Substitutions in a minibinder against a DUF3305 protein

A helical glycine, leaving room among larger side chains, marked the binding site on the target, a DUF3305 domain-containing protein from Pseudomonadota. All structures and binding effects here were a prediction model's presumably sensible guesses, and none was measured.

Target sequence: MTEITPGIHLAPYRVAVIMERVKLDHRWATERWEAKGVVRDVLPEGSGERVIVSDERITQILFPGFVLKLHPDEAEGYLYNITSPQPKVFVMWQLQDAVARPERLTVSYHEGARWMDTSETVDGVALPPDLVPWIGEFAAAHYKPEPKKKKRYASSKDKGVASHRDGTS

Starting binder, 81 residues: QDDDDRLLVYLGVEDDDGGVPYFAFEFDADDSPISVFLRLFRAYRRVRERYPDRPSFVDRVLAAYRRVMDRFRRFRRRRRR

Modelled complex:
Amino acid sequence: MTEITPGIHLAPYRVAVIMERVKLDHRWATERWEAKGVVRDVLPEGSGERVIVSDERITQILFPGFVLKLHPDEAEGYLYNITSPQPKVFVMWQLQDAVARPERLTVSYHEGARWMDTSETVDGVALPPDLVPWIGEFAAAHYKPEPKKKKRYASSKDKGVASHRDGTS
Amino acid sequence: QDDDDRLLVYLGVEDDDGGVPYFAFEFDADDSPISVFLRLFRAYRRVRERYPDRPSFVDRVLAAYRRVMDRFRRFRRRRRR
């Protein structure tokens, strides 16, 4: 068989961020912004932001063009995130000209926590489920666990992979 | 009790000839969430290599992970960081 170029499927995930403005009836706060979601970016490269919902109370703006990049030093943070009850994408954003603009994204729980500790405006939104295997593959390759306790020497806990020798069943 | 703390998990996938490859795992309350995930994810990677057209298998792996976590939720106070 001819060589097949698999690099076309190893590209980092391109995502878009949805930011939401909600009008408030407060004397000291007239609106609130928050990140509402992260979705696959299917727009042409170079596309700009666009309003996707607009009514009297709510405005949602889609910001395309984000590329999730994974870093080996964050492997534990990725694993901590995808093993949590509610995995997140952490979205750092800033107001610019009265619009909340997302600036950085991470899927590392540890990086997200560090951002929150710096007084940045950070929201957690649901991690798209199709990212879990992609993140898991990267993190498993780079994760360096702490040294095991003494009682963690050879045991029957690893029998899960041995069942393949019975795979004709 | 120690026997009550153990859970056996089986993962399988159907193939075209009716055979079902499967994996067997044993977990207990001392397994960290990351350890549980990585052990189950090893099965995912092997199935993906042999059966790349089975995207639903990852859903079963993730469901198995949550089942293990739910079974041992009341013991999670000893969770590793």

The binder's first helix lay across the target's Leu79, Val132, Pro133, Gly136 and Tyr143, with its second helix alongside. Every substitution was in the binder, and each mutant was compared with the baseline, the best design up to that point.

Mutant 1. Aspartate 30 went to tryptophan, phenylalanine 37 to tyrosine and leucine 38 to isoleucine. The aspartate had grazed target Arg152, while the other two shared the patch around target Leu79. Binding was predicted to be much worse, and no reliable pose emerged. An added hydroxyl or altered branching may have fitted that nonpolar patch poorly.

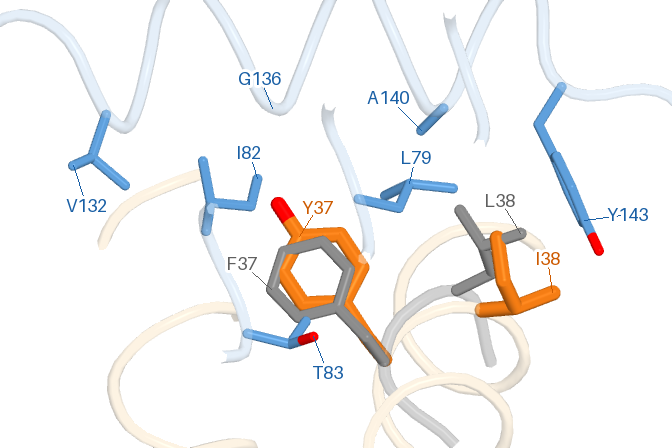
Phenylalanine 37 to tyrosine and leucine 38 to isoleucine, with old side chains gray, new ones orange and target residues, including Leu79, Val132 and Tyr143, blue. Dashes in these pictures mark polar contacts in a single prediction; the discussion ignores those that don't recur across predictions.

Mutant 2. Leucine 8, on a strand without lasting target contact, went to arginine, and proline 33, which brushed target Thr83, to asparagine. Predicted affinity increased, and both were kept. Neither gained contacts, but the pose shifted: binder Arg45 formed a salt bridge with target Glu137, and binder Tyr65 moved from target Thr83 to Ile82 and Val132. Replacing proline perhaps let the first helix settle differently.

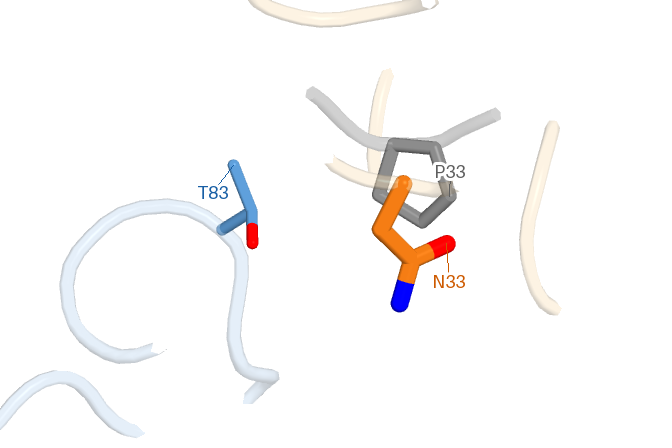
Proline 33 to asparagine, with target Thr83.

Mutant 3. Asparagine 33 went to leucine, leucine 38 to phenylalanine and arginine 48 to glutamine. On the target, they had respectively grazed Thr83, rested against Leu79, Ala140 and Tyr143, and paired with Glu137. The mutant was predicted to bind far more weakly and could not be placed reliably. Crowding and a lost charge pair were both plausible causes.

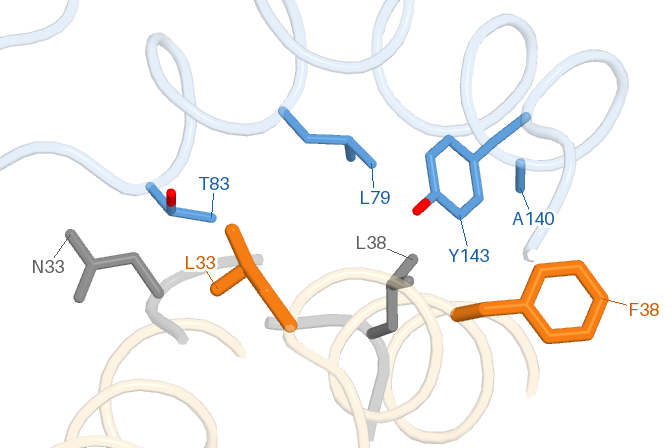
Leucine 38 to phenylalanine and asparagine 33 to leucine, with target Leu79, Thr83, Ala140 and Tyr143.

Mutant 4. Aspartate 30, in a loop, went to arginine, and arginine 39, in the first helix, to leucine. Neither consistently touched the target in this baseline. The pair was predicted to impair binding. The binder adopted a different pose, but the new residues made no steady contacts that explained it.

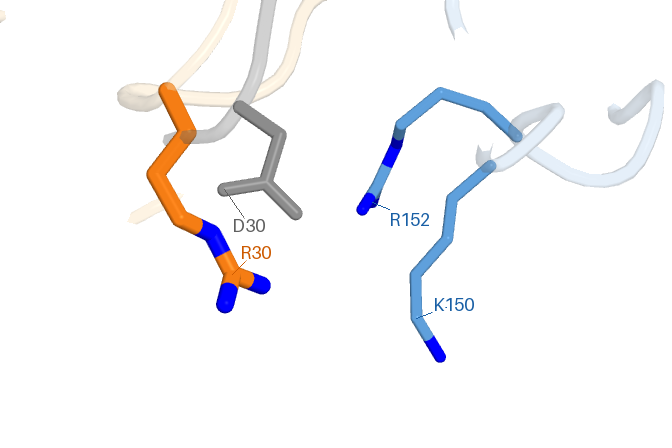
Aspartate 30 to arginine, with target Lys150 and Arg152.

Mutant 5. In the second helix, leucine 62 went to methionine and methionine 69 to leucine. They had lain against target Pro133 and Thr83, respectively. This mutant was predicted to bind better and became the baseline. Binder Leu69 still met target Thr83, while binder Met62 only skimmed target Val132 and Pro133. The contacts did not account for the gain.

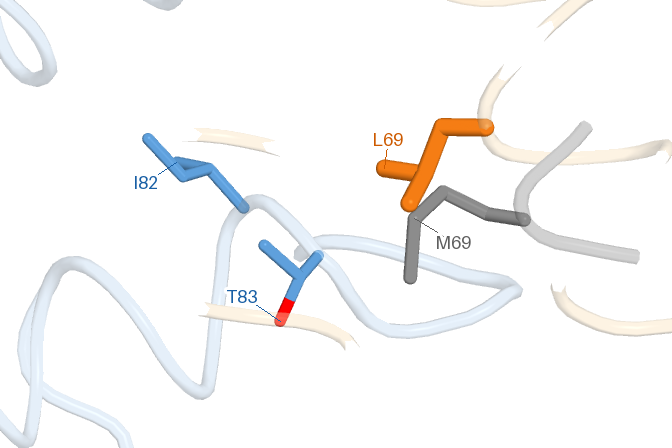
Methionine 69 to leucine, with target Ile82 and Thr83.

Mutant 6. Phenylalanine 41 went to tryptophan, leucine 69 to glutamine and arginine 73 to isoleucine. The ring had covered target Pro133, Gly136 and Glu137; the other two met target Thr83, the arginine through a backbone hydrogen bond. Predicted affinity decreased sharply. Tryptophan also reached target Ala140, but the hydrogen bond disappeared, as did binder Arg45's salt bridge. The larger ring may have displaced the helix.

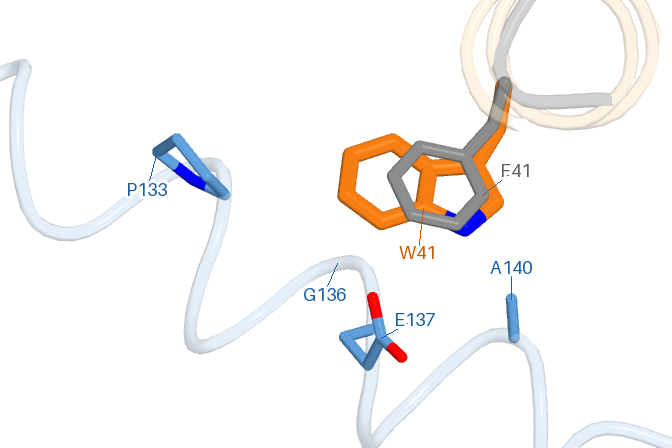
Phenylalanine 41 to tryptophan, the old binder overlaid on the new pose, with target Pro133, Gly136, Glu137 and Ala140.

Mutant 7. Arginine 45 went to asparagine, leucine 69 to tyrosine and arginine 73 to methionine. The first had paired with target Glu137, and the others had held target Thr83. The combination was computed to be highly unfavorable, leaving no dependable pose. Removing both a salt bridge and a hydrogen bond donor probably contributed.

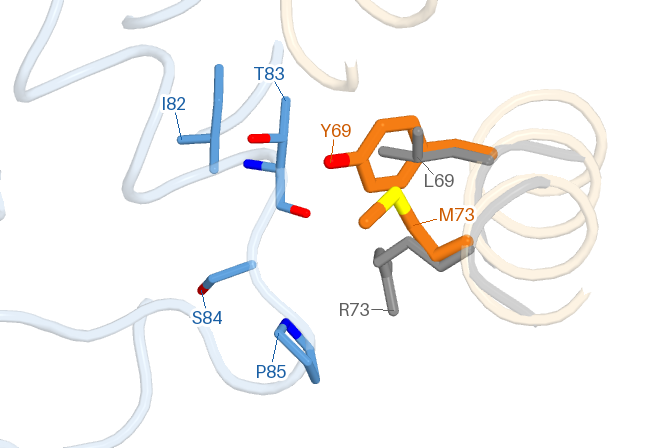
Leucine 69 to tyrosine and arginine 73 to methionine, overlaid on the earlier pose, with target Ile82, Thr83, Ser84 and Pro85.

Mutant 8. Glycine 19, in a loop without stable target contact, went to glutamate, and arginine 73, which engaged target Thr83 and Pro85, to glutamine. The mutant was predicted to bind more weakly. Glutamine preserved the backbone hydrogen bond but no longer lay against the proline. Arginine's length may have mattered, although the loop substitution could also have been responsible.

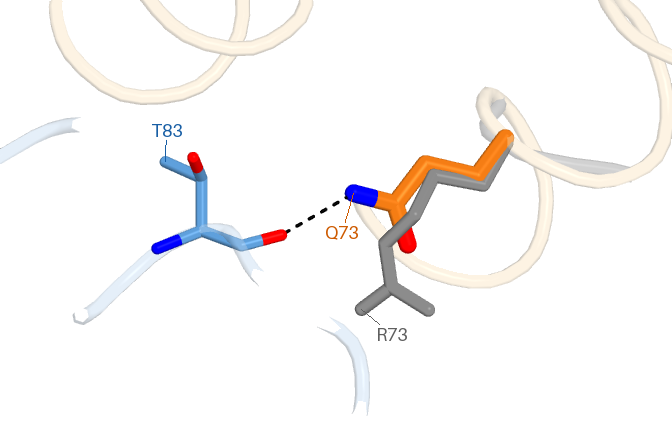
Arginine 73 to glutamine, the old binder overlaid on the new pose, with target Thr83.

Mutant 9. Phenylalanine 37 went to methionine and arginine 66 to alanine. The ring had nestled among target Leu79, Ile82, Thr83, Val132 and Gly136, while the arginine made only glancing contacts. Much worse binding was predicted, with no trustworthy placement. Flexible methionine probably covered this patch less well than a broad ring.

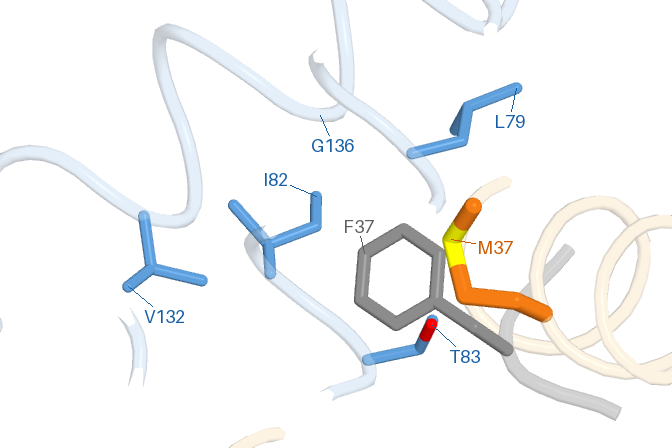
Phenylalanine 37 to methionine, with target Leu79, Ile82, Thr83, Val132 and Gly136.

Mutant 10. Arginine 48, paired with target Glu137, went to methionine, and arginine 73, at target Thr83 and Pro85, to serine. These substitutions were predicted to impair binding severely. Neither new residue held on to the target, and binder Arg45 and Leu69 lost contacts too. The arginines had apparently secured separate edges of the site.

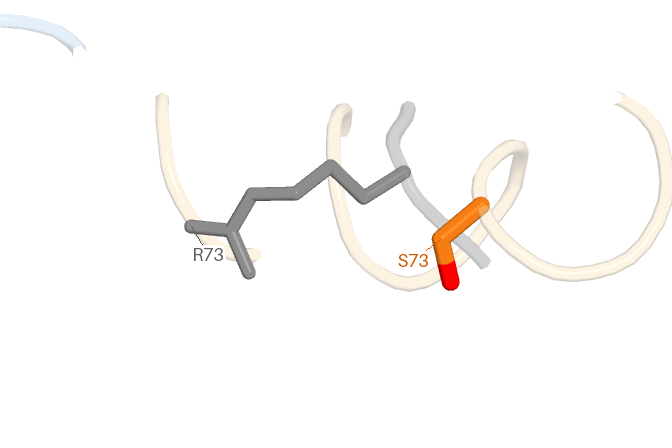
Arginine 73 to serine, the old binder overlaid on the new pose, with no target residue near enough to draw.

Mutant 11. Phenylalanine 37, between target Leu79 and Val132, went to tyrosine, and arginine 48, a partner of target Glu137, also to tyrosine. Predicted affinity fell steeply, and the pose became uncertain. As in mutant 1, burying a hydroxyl may have been costly, though here a positive charge was also removed.

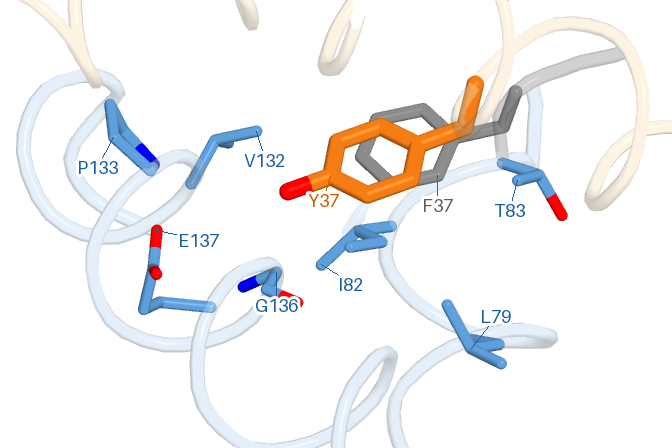
Phenylalanine 37 to tyrosine, overlaid on the earlier pose, with target residues including Leu79, Ile82 and Val132.

Mutant 12. Isoleucine 34 went to valine, methionine 62 to phenylalanine and arginine 66 to glutamate. The isoleucine had leaned on target Leu79 and Tyr143, and the others had brushed the area around target Val132. The set was computed to be strongly unfavorable and gave no credible pose. Shorter reach, added bulk or a carboxylate beside nonpolar surface could each have contributed.

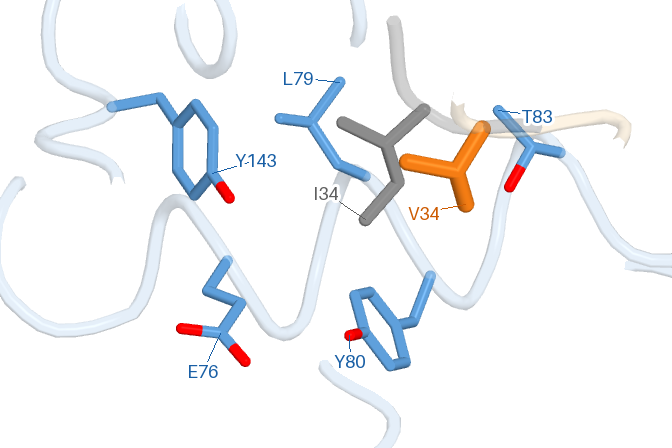
Isoleucine 34 to valine, with target Glu76, Leu79, Tyr80, Thr83 and Tyr143.

Mutant 13. Leucine 38, against target Leu79, Ala140 and Tyr143, went to phenylalanine, and arginine 73, at target Thr83 and Pro85, to lysine. The mutant was predicted to bind far worse, and its placement was unresolved. The ring may again have been too large, or lysine a poor substitute for arginine's hydrogen bonding geometry.

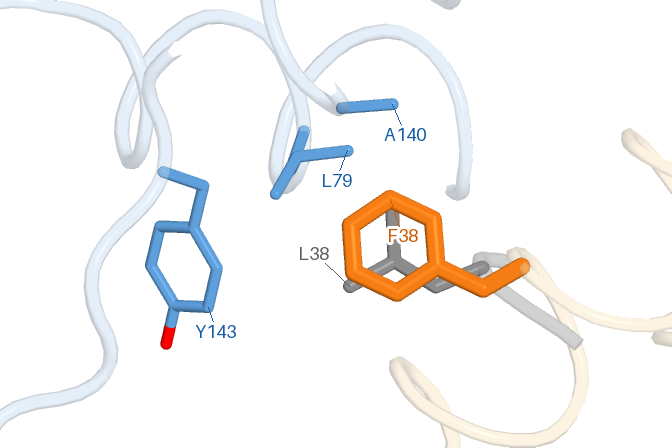
Leucine 38 to phenylalanine, with target Leu79, Ala140 and Tyr143.

Mutant 14. Tyrosine 10 went to arginine, serine 35 to glutamate and arginine 66 to methionine. Only the last had touched the target, lightly, at Pro87, Pro129 and Val132. The mutant was predicted to bind much more tightly, and all three were carried forward. Binder Glu35 formed a salt bridge with target Lys148 and binder Met66 settled against target Val132, while binder Arg10 found no steady partner. The charge pair and nonpolar packing probably helped, but neither was tested alone.

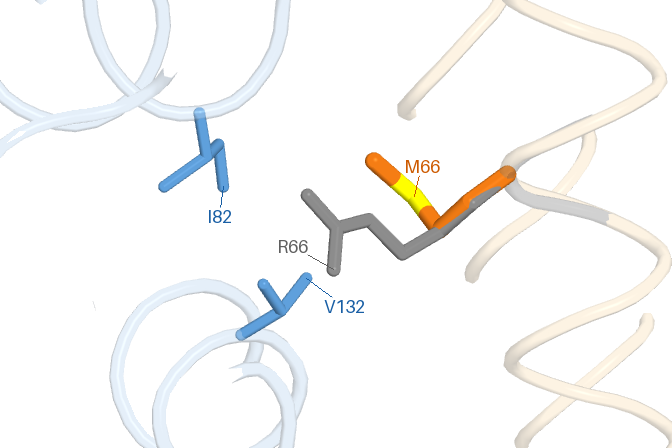
Arginine 66 to methionine, the old binder overlaid on the new pose, with target Ile82 and Val132.

Mutant 15. Arginine 6, a strand residue without steady target contact, went to leucine, and glutamate 35, paired with target Lys148, to aspartate. Predicted affinity decreased greatly. Neither new residue engaged the target. Aspartate kept the charge but was probably too short to sustain the salt bridge.

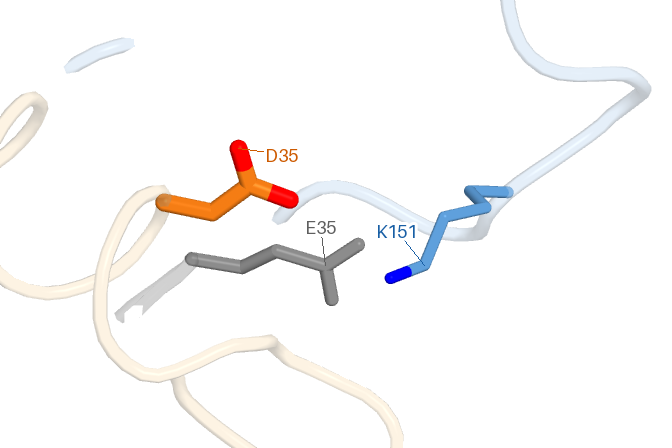
Glutamate 35 to aspartate, the old binder overlaid on the new pose, with target Lys151.

Mutant 16. Aspartate 30 went to lysine, phenylalanine 37 to histidine and phenylalanine 41 to methionine. The aspartate had no regular target partner, whereas the rings spanned the site from target Leu79 to Glu137. Binding was predicted to be far weaker, without a convincing pose. Smaller or more polar side chains likely left the nonpolar center poorly covered.

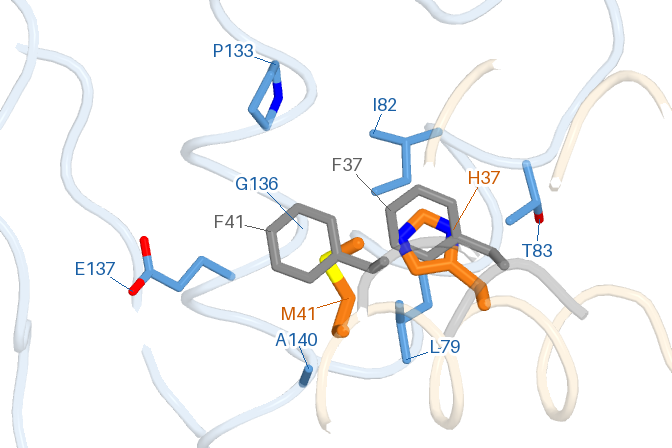
Phenylalanine 37 to histidine and phenylalanine 41 to methionine, with target residues including Leu79, Pro133 and Gly136.

Mutant 17. Aspartate 31, a loop residue by then lacking steady target contact, went to leucine, and isoleucine 34, against target Leu79 and Tyr143, to glutamate. The pair was computed to be unfavorable. Glutamate still met the target's leucine but lost its tyrosine, suggesting that a nonpolar side chain suited this spot better.

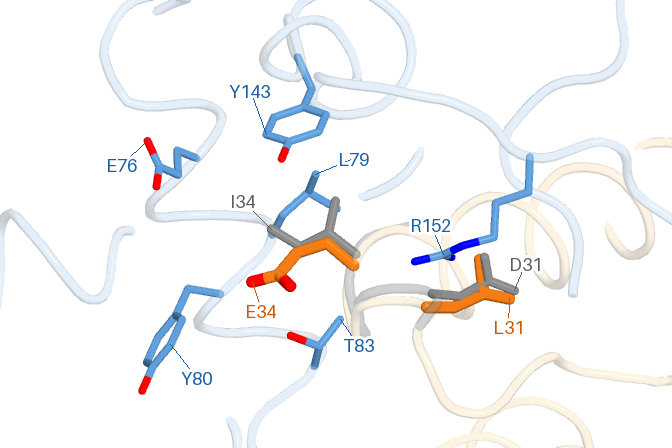
Isoleucine 34 to glutamate and aspartate 31 to leucine, with target residues including Leu79, Tyr143 and Arg152.

The best design was mutant 14, which also carried the substitutions of mutants 2 and 5. It had a confidently modelled interface and was predicted to bind far better than the starting binder.

Final sequence: QDDDDRLRVRLGVEDDDGGVPYFAFEFDADDSNIEVFLRLFRAYRRVRERYPDRPSFVDRVMAAYMRVLDRFRRFRRRRRR

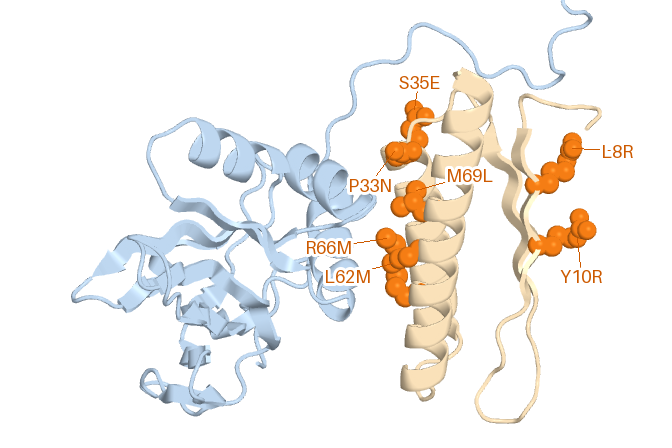
The final complex, with the target pale blue, the binder pale orange and side chains differing from the start as orange spheres.

The predictions favored a nonpolar core on the binder's first helix: Ile34 and Leu38 against target Leu79 and Tyr143, binder Phe37 and Phe41 around target Gly136, and binder Tyr44 on target Pro133. From the second helix, binder Met62, Met66 and Leu69 covered target Pro133, Val132 and Thr83, respectively. Long charged side chains were favored at the rim, with binder Glu35 reaching target Lys148, binder Arg45 and Arg48 pairing with target Glu137, and binder Arg73 hydrogen bonding to the target backbone at Thr83 and Ser84.

Because substitutions always came in groups, each positional preference remained an inference. Within that limit, the predictions argued against replacing either core phenylalanine, enlarging or rebranching binder Leu38, charging position 34, shortening binder Glu35 or giving up the rim arginines.